Tuning a minibinder against RlpA

The surface this binder covers on RlpA, a probable bacterial endolytic peptidoglycan transglycosylase, is mostly loops, bordered by a little helix and strand. It presents a phenylalanine, several arginines, an aspartate and a leucine. All structures and binding effects described here are computed, not measured.

Target sequence: MTRSAENEAELYASKKTGSKLQSGIASYYGKGLHGSRTASGERHNRHEMVAAHRSLPFGTKVKVTNLSNGKEVIVKINDRGPFTRGRVIDLSYGAFSKIENPGKGLTKVKLEVLNSLK

Starting 70-residue minibinder: QPLSDEERALKIARFAQALIDEGASPEEQARRARRRFNVEDATRLIRRELRETDLEPDIKAFFEAFLRQQ

Structure prediction before any mutation:
């Protein structure tokens, strides 16, 4: 009984925390990385709606919401990174530009996975 | 177009991430990185990153292993 109740509370808290743990800082690829081979084997195209994530499977579609202004963009994960604590996604220049002025460099976002891939 | 030091360090970290995904130890990651990249340039970039960036633990372990090897 006690373990079952604790497991249910942990599952509930994990779901809530998991949703909130997909918030963090977004940055974007520098111009010099255009054409570079990504971890998926695709070449990075700064105009395409693509992004890097530490662990999501390549091909995963992610809705990225800028928490300051509510603007959204959908990206495909095709690369790995970022590697700085607090940064959760590196967007292509094109994707970042849809949700924020690139001159700001960084913005706070939340991430929602739209399709789960194995 | 020339890459910034940050972009160059990012490429080194991405190389390690692929090996992390395969289950390679930090020491094996470091051995393979030293064969792939110019060691003197990578050492400078890695030292800068360790000094200036709050790195994820697994990438930090790789960078530290890189610096420990000869």
């Amino acid at each position: 009984m006690t373990r079952s109740a604790e497991n249910e509370a942990e599952l509930y808290a994990s779901k809530k925390t998991g949703s909130k743990l997909q918030s963090g800082i977004a940055s974007y690829y520098g111009k010099g990385l255009h054409g570079s081979r990504t971890a998926s084997g695709e070449r990075h195209n700064r105009h395409e709606m693509v992004a890097a994530h530490r662990s999501l499977p390549f091909g995963t579609k992610v809705k990225v919401t800028n928490l300051s202004n509510g603007k959204e963009v959908i990206v495909k994960i095709n690369d790995r990174g970022p590697f700085t604590r607090g940064r959760v996604i590196d967007l292509s220049y094109g994707a970042f530009s849809k949700i924020e002025n690139p001159g700001k460099g960084l913005t706070k976002v939340k991430l929602e996975v739209l399709n789960s891939l194995k | 177009q020339p890459l910034s030091d940050e972009e160059r360090a990012l490429k080194i970290a991405r190389f390690a991430q692929a090996l992390i995904d395969e289950g390679a130890s930090p020491e094996e990651q470091a051995r393979r990185a030293r064969r792939r990249f110019n060691v003197e340039d990578a050492t400078r970039l890695i030292r800068r990153e360790l000094r200036e960036t709050d790195l994820e633990p697994d990438i930090k372990a790789f960078f530290e292993a890189f610096l420990r090897q000869q």

Each variant is made from, and compared with, the best design so far, called the reference.

Q: Binder Gln17 hydrogen-bonds to target Arg54 and lies against Arg80 and Phe83. Binder Leu55 grazes target Phe83 and Arg85, and binder Ile59 rests on that phenylalanine. Does the Gln17Tyr, Leu55Glu and Ile59Leu variant enhance binding?

A: No, it greatly reduces predicted binding, and no reliable bound arrangement emerges. Tyrosine may be too bulky for the glutamine's place, but the mutations cannot be judged separately.

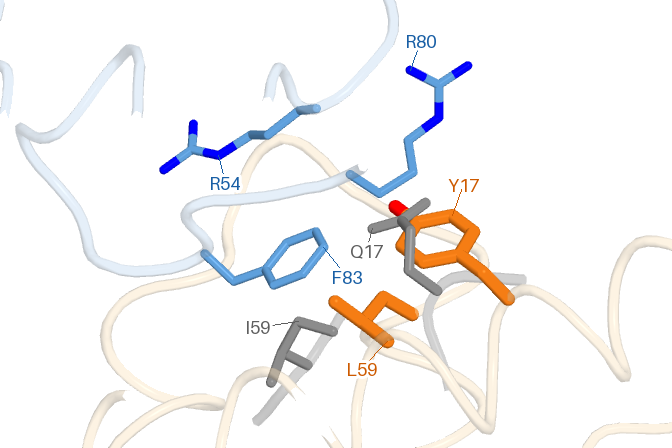
Gln17Tyr and Ile59Leu near target Arg54, Arg80 and Phe83, with old side chains gray, new ones orange and target residues blue. The close-ups each come from a single predicted structure, whose polar contacts are dashed; the discussion ignores those that don't recur across predictions.

Q: Binder Thr53 touches target Thr84, and binder Pro57, which begins the fourth helix, meets target Arg85. Is Thr53Asn with Pro57Met enhancing, neutral or detrimental?

A: Detrimental to predicted affinity. The binder's placement becomes uncertain, perhaps because losing the rigid proline loosens the junction of loop and helix.

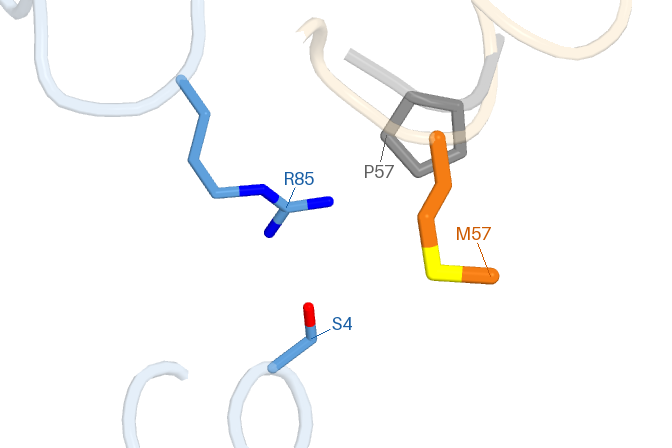
Pro57Met with target Ser4 and Arg85.

Q: Binder Ala13 touches target Phe83, while binder Asp54 holds target Arg85 through a salt bridge and a backbone hydrogen bond. I need a binder at least as good as the reference. Does Ala13Leu with Asp54Gln clear that bar?

A: No, it is predicted to fall short, with no dependable docking. Glutamine lacks the charge for the salt bridge, which may contribute.

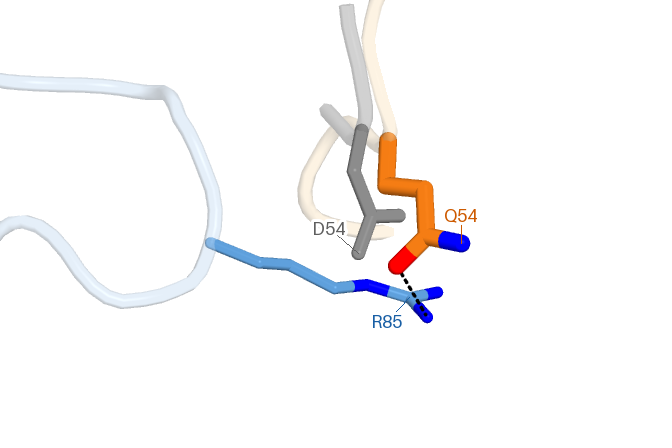
Asp54Gln beside target Arg85.

Q: Binder Leu3 rests on target Gly32, and the binder's Asp54 and Leu55 sit in the loop by target Arg85. If we introduce Leu3Gly, Asp54Ala and Leu55Val, should we expect improvement?

A: No, expect a decline. The complex cannot be modelled with confidence. Every side chain involved shrinks and a negative charge disappears, so lost packing and lost attraction are both plausible causes.

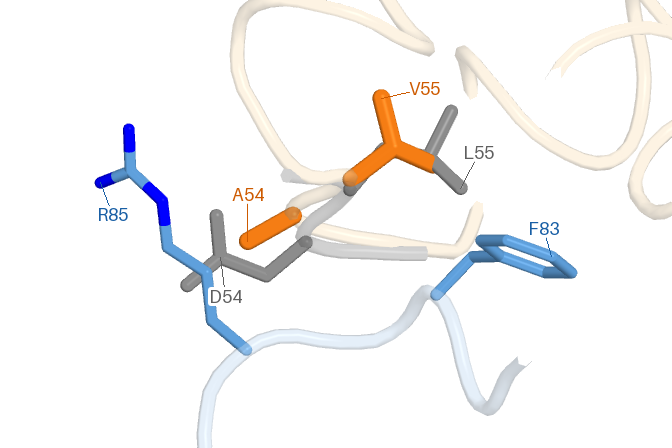
Asp54Ala and Leu55Val laid onto the reference's pose, near target Phe83 and Arg85.

Q: Binder Leu3 and Thr53 touch target Gly32 and Thr84 respectively, and binder Asp58 forms a salt bridge with target Arg54. Is binding preserved, improved or reduced following Leu3Ala, Thr53Ser and Asp58Leu?

A: Reduced, in the prediction, and the binding geometry is unresolved. Leucine cannot pair with arginine's charge, though the other mutations may share the blame.

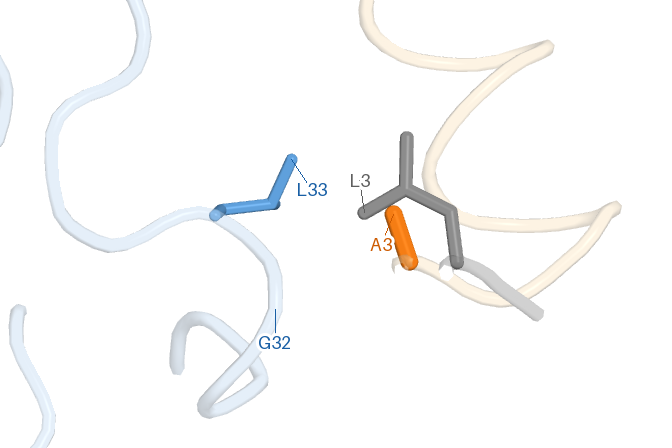
Leu3Ala near target Gly32 and Leu33.

Q: In the binder's first helix, Ala13 touches target Phe83, while binder Glu22 has no lasting target contact. Does the Ala13Leu and Glu22Gln variant enhance binding?

A: Yes, it greatly enhances predicted binding and becomes the reference. Leu13 keeps the Phe83 contact. Target Leu33 gains binder Glu6 and Leu10 as partners and loses Lys11, and binder Arg14 reaches target Ala39. Binder Leu3 and Leu10 leave target Gly32 and Phe83 respectively. Leucine may cover the aromatic ring better than alanine, a benefit possibly masked earlier by Asp54Gln, but neither mutation is tested alone here.

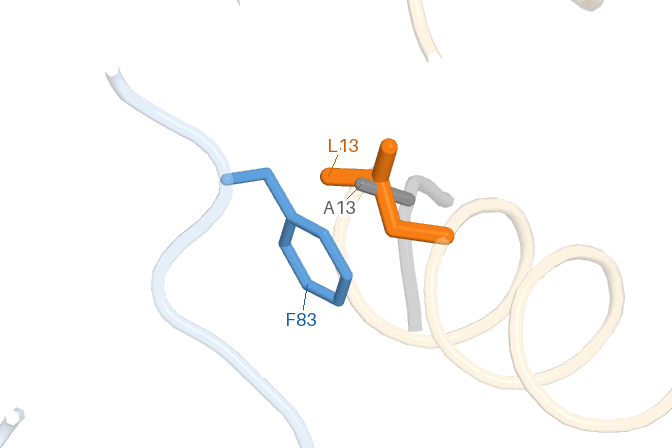
Ala13Leu beside target Phe83.

Q: Binder Phe63, in the fourth helix, makes no persistent contact with the target. How would you classify Phe63Ala: enhancing, neutral or detrimental?

A: Strongly detrimental, as computed. Ala63 makes no steady contact either, yet the first helix's contacts shift. Binder Glu6 and Leu10 release target Leu33, and binder Arg14 loses a hydrogen bond to the target's Arg37 backbone. Binder Leu3 and Glu7 meet target Gly32, and binder Leu10 returns to target Phe83. The large ring probably supports the binder's own fold.

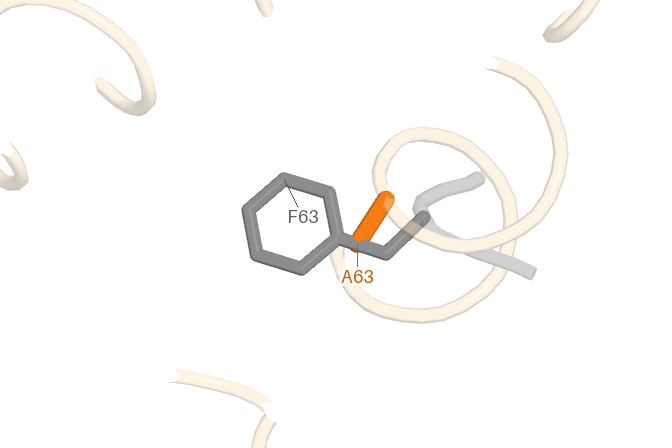
Phe63Ala, with no target residue close enough to draw.

Q: Binder Arg8, in the first helix, has no regular partner on the target. Is the Arg8Lys variant at least as good as the reference?

A: No, its predicted binding falls short. Lys8 finds no partner either, and binder Asp54 even regains its salt bridge with target Arg85. The contacts do not explain the decline.

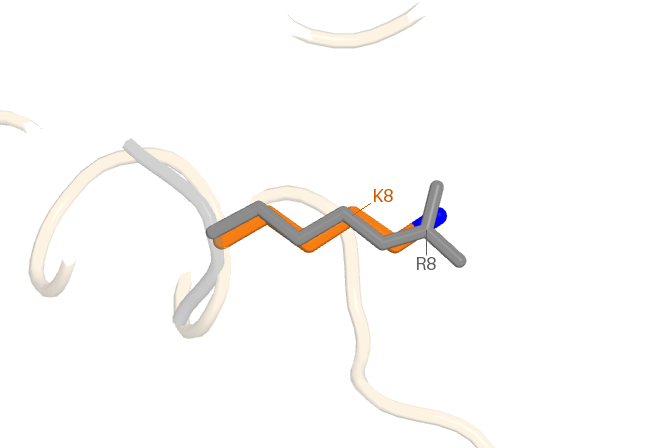
Arg8Lys, with no target residue near enough to show.

Q: Binder Glu7 lies against target Leu33 and Ser36, and binder Gln17 hydrogen-bonds to target Arg54 beside Arg80 and Phe83. Should we expect Glu7Ser with Gln17Arg to improve the binder?

A: No, expect a steep decline, with no trustworthy model of the complex. An arginine placed among the target's arginines may be repelled, and the short serine may give up packing.

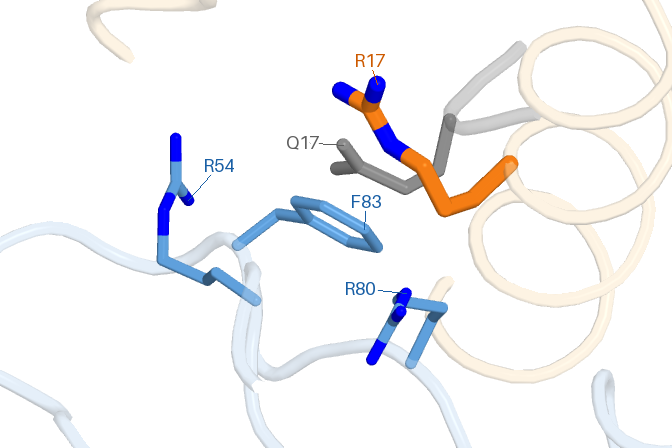
Gln17Arg near target Arg54, Arg80 and Phe83.

Q: Binder Lys11, in the first helix, no longer touches the target consistently. Is binding preserved, improved or reduced following Lys11Arg?

A: Improved, by prediction, and this variant becomes the reference. Arg11 keeps the positive charge and adds no lasting contact, so the interface offers no clear explanation.

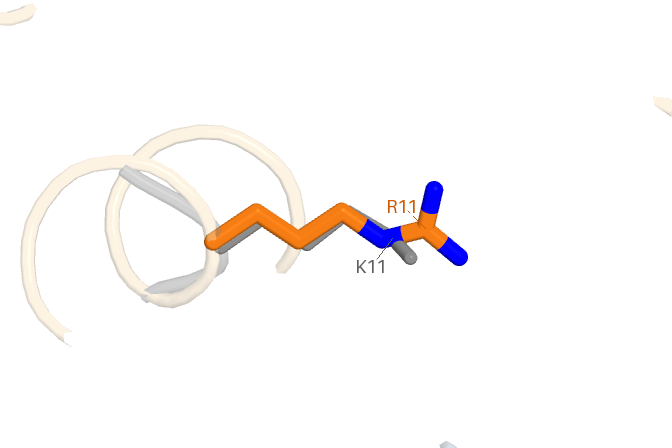
Lys11Arg, with no target residue within drawing distance.

Q: Binder Leu13, Gln17 and Glu56 all touch target Phe83. Gln17 also meets target Arg54 and Arg80, and Glu56 target Arg85. Does the Leu13Lys, Gln17Asn and Glu56Ala variant enhance binding?

A: Yes, predicted binding rises greatly, and all three mutations enter the reference. Each new residue still touches Phe83, now joined by binder Leu10 and Arg14. Asn17 leaves Arg80 but hydrogen-bonds to the backbone of Arg54 as well as its side chain. Ala56 leaves Arg85 but keeps a backbone hydrogen bond with Phe83, and binder Thr53 leaves target Thr84. Shorter side chains at 17 and 56 may let the binder settle around the ring, though the credit belongs to the set.

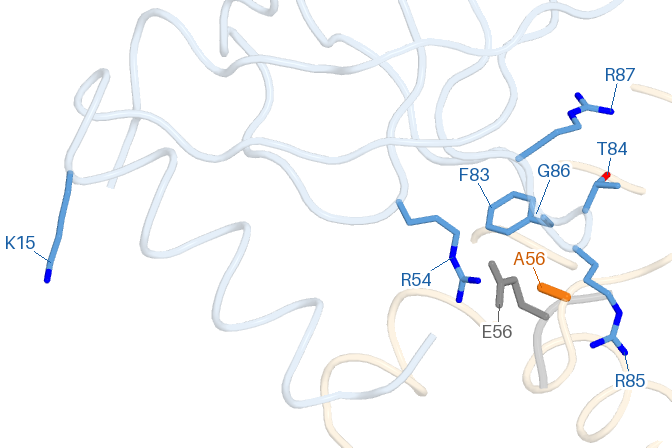
Glu56Ala with nearby target residues, including Arg54, Phe83, Thr84 and Arg85.

Q: The binder's loop residue Asp54 lies against target Arg85, forming a salt bridge and a backbone hydrogen bond. Is Asp54Gly enhancing, neutral or detrimental?

A: Highly detrimental to modelled affinity. Only the backbone bond survives. The acidic side chain appears to matter, consistent with the variants carrying glutamine or alanine here, and glycine may also slacken the loop.

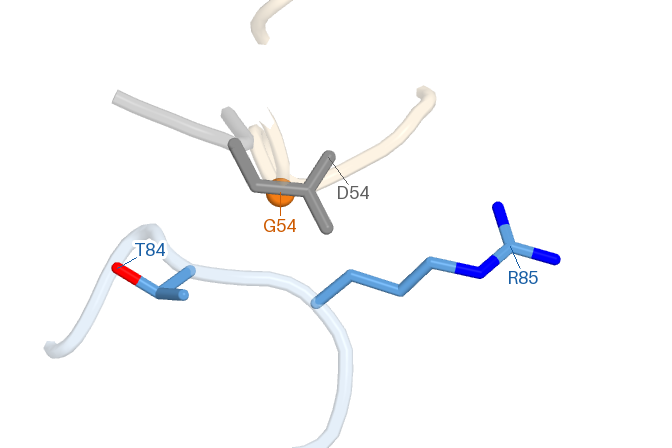
Asp54Gly beside target Thr84 and Arg85.

Q: Binder Lys13 and Ala56 contact target Phe83, and binder Pro57 contacts target Arg85. If the reference sets the bar, does the Lys13His, Ala56Phe and Pro57Asn variant clear it?

A: No, it is predicted to fall far short, and its position on the target is unclear. The new rings may crowd Phe83, or the missing proline may be responsible.

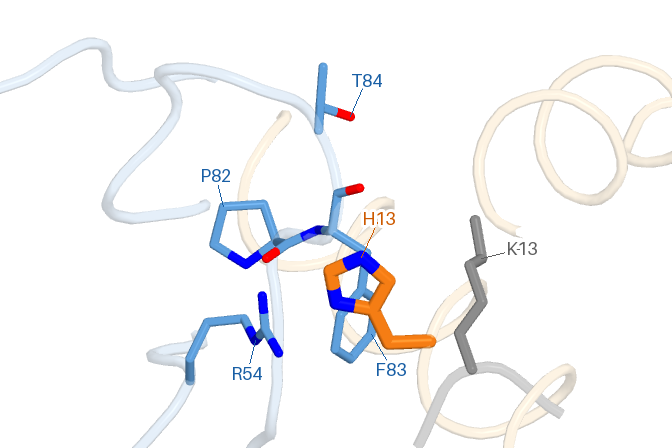
Lys13His laid onto the reference's pose, near target Arg54, Pro82, Phe83 and Thr84.

Q: Binder Pro57 leans on target Arg85. If we introduce Pro57Arg alone, should we expect improvement?

A: No, expect a large decline. No convincing bound structure results. Repulsion from Arg85 is possible, but variants with neutral replacements also decline, which hints that proline itself matters.

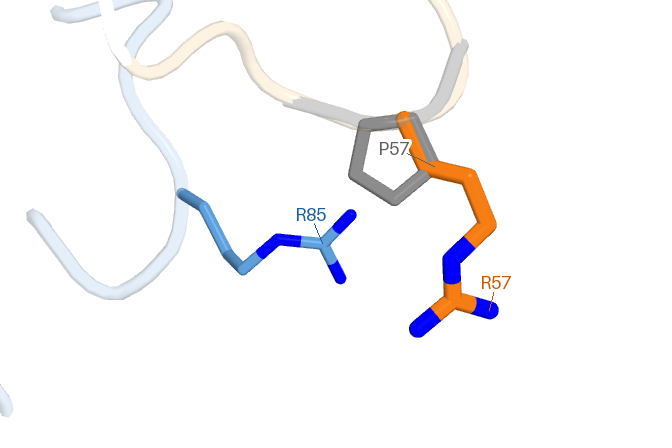
Pro57Arg laid onto the reference's pose, beside target Arg85.

Q: Binder Lys13 lies against target Phe83. Is binding preserved, improved or reduced following Lys13Leu, which restores the earlier leucine?

A: Sharply reduced, in the prediction, with no settled placement. Leucine belongs to an earlier gain, so its value seems to depend on its surroundings. Alongside binder Asn17 and Ala56, lysine's flexible chain and charged tip may suit the aromatic ring better than a branched side chain.

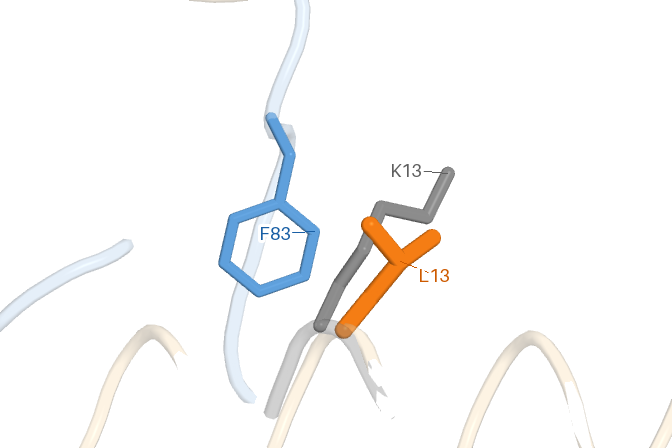
Lys13Leu laid onto the reference's pose, beside target Phe83.

Q: Binder Asp58, in the fourth helix, pairs its charge with target Arg54. Does the Asp58Glu variant enhance binding?

A: No, it greatly reduces computed binding. Glu58 keeps the salt bridge and also touches target Thr2, so the contacts alone do not account for the loss. The longer side chain may pair in a less favorable geometry.

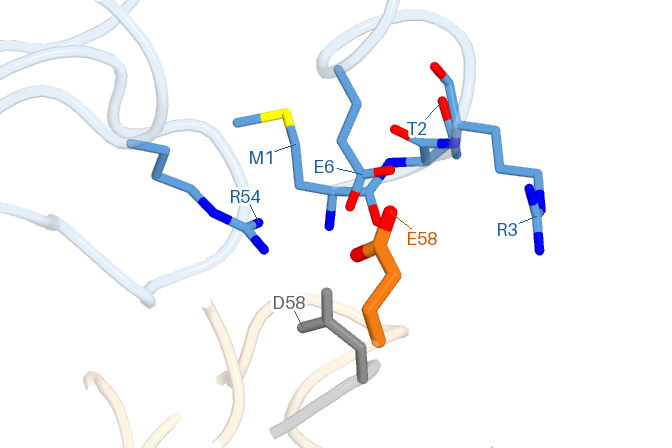
Asp58Glu with target Met1, Thr2, Arg3, Glu6 and Arg54.

Q: Binder Pro57 sits against target Arg85, where loop turns into helix. Is Pro57Ile enhancing, neutral or detrimental?

A: Severely detrimental to predicted affinity, and the binder cannot be placed reliably. A nonpolar side chain is apparently not enough, suggesting that proline's restraint on the backbone is what counts.

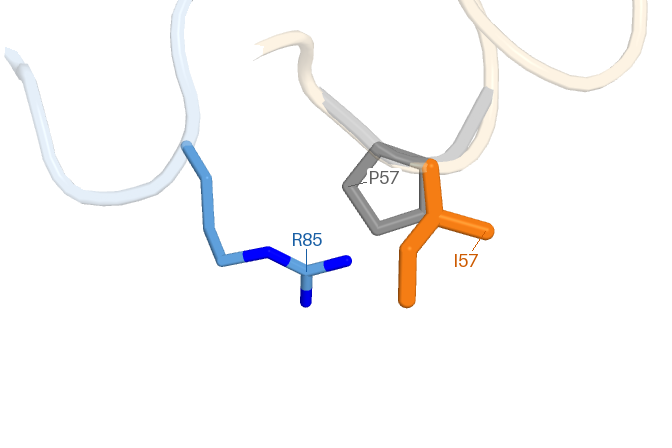
Pro57Ile laid onto the reference's pose, beside target Arg85.

The best design overall carries Lys11Arg, Ala13Lys, Gln17Asn, Glu22Gln and Glu56Ala. Its interface is confidently modelled, and it is predicted to bind far better than the start.

Final sequence: QPLSDEERALRIKRFANALIDQGASPEEQARRARRRFNVEDATRLIRRELRETDLAPDIKAFFEAFLRQQ

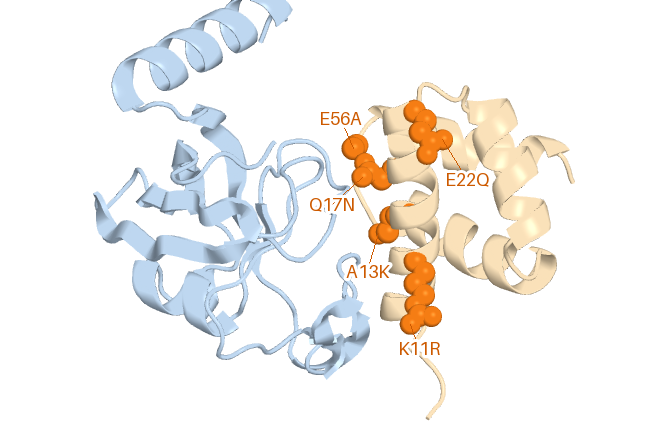
The final complex, with the target pale blue, the binder pale orange and side chains that differ from the start as orange spheres.

The predictions favor a binder that surrounds target Phe83, here using Leu10, Lys13, Arg14, Asn17, Ala56 and Ile59. Lysine at 13, a short amide at 17 and a small residue at 56 do best as a combination. Around that center, charges are matched: binder Asp54 with target Arg85, binder Asp58 with target Arg54, and binder Arg14 with target Asp79. Binder Glu6 and Leu10 cover target Leu33.

They also favor keeping the binder's Pro57 and, outside the direct contacts, its Phe63, Arg8 and Arg11. They argue against removing the acid at 54, lengthening the one at 58, or returning leucine to 13 in this setting. Bulky residues at 17 and an aromatic one at 56 also look unfavorable, although that evidence comes only from combined mutations.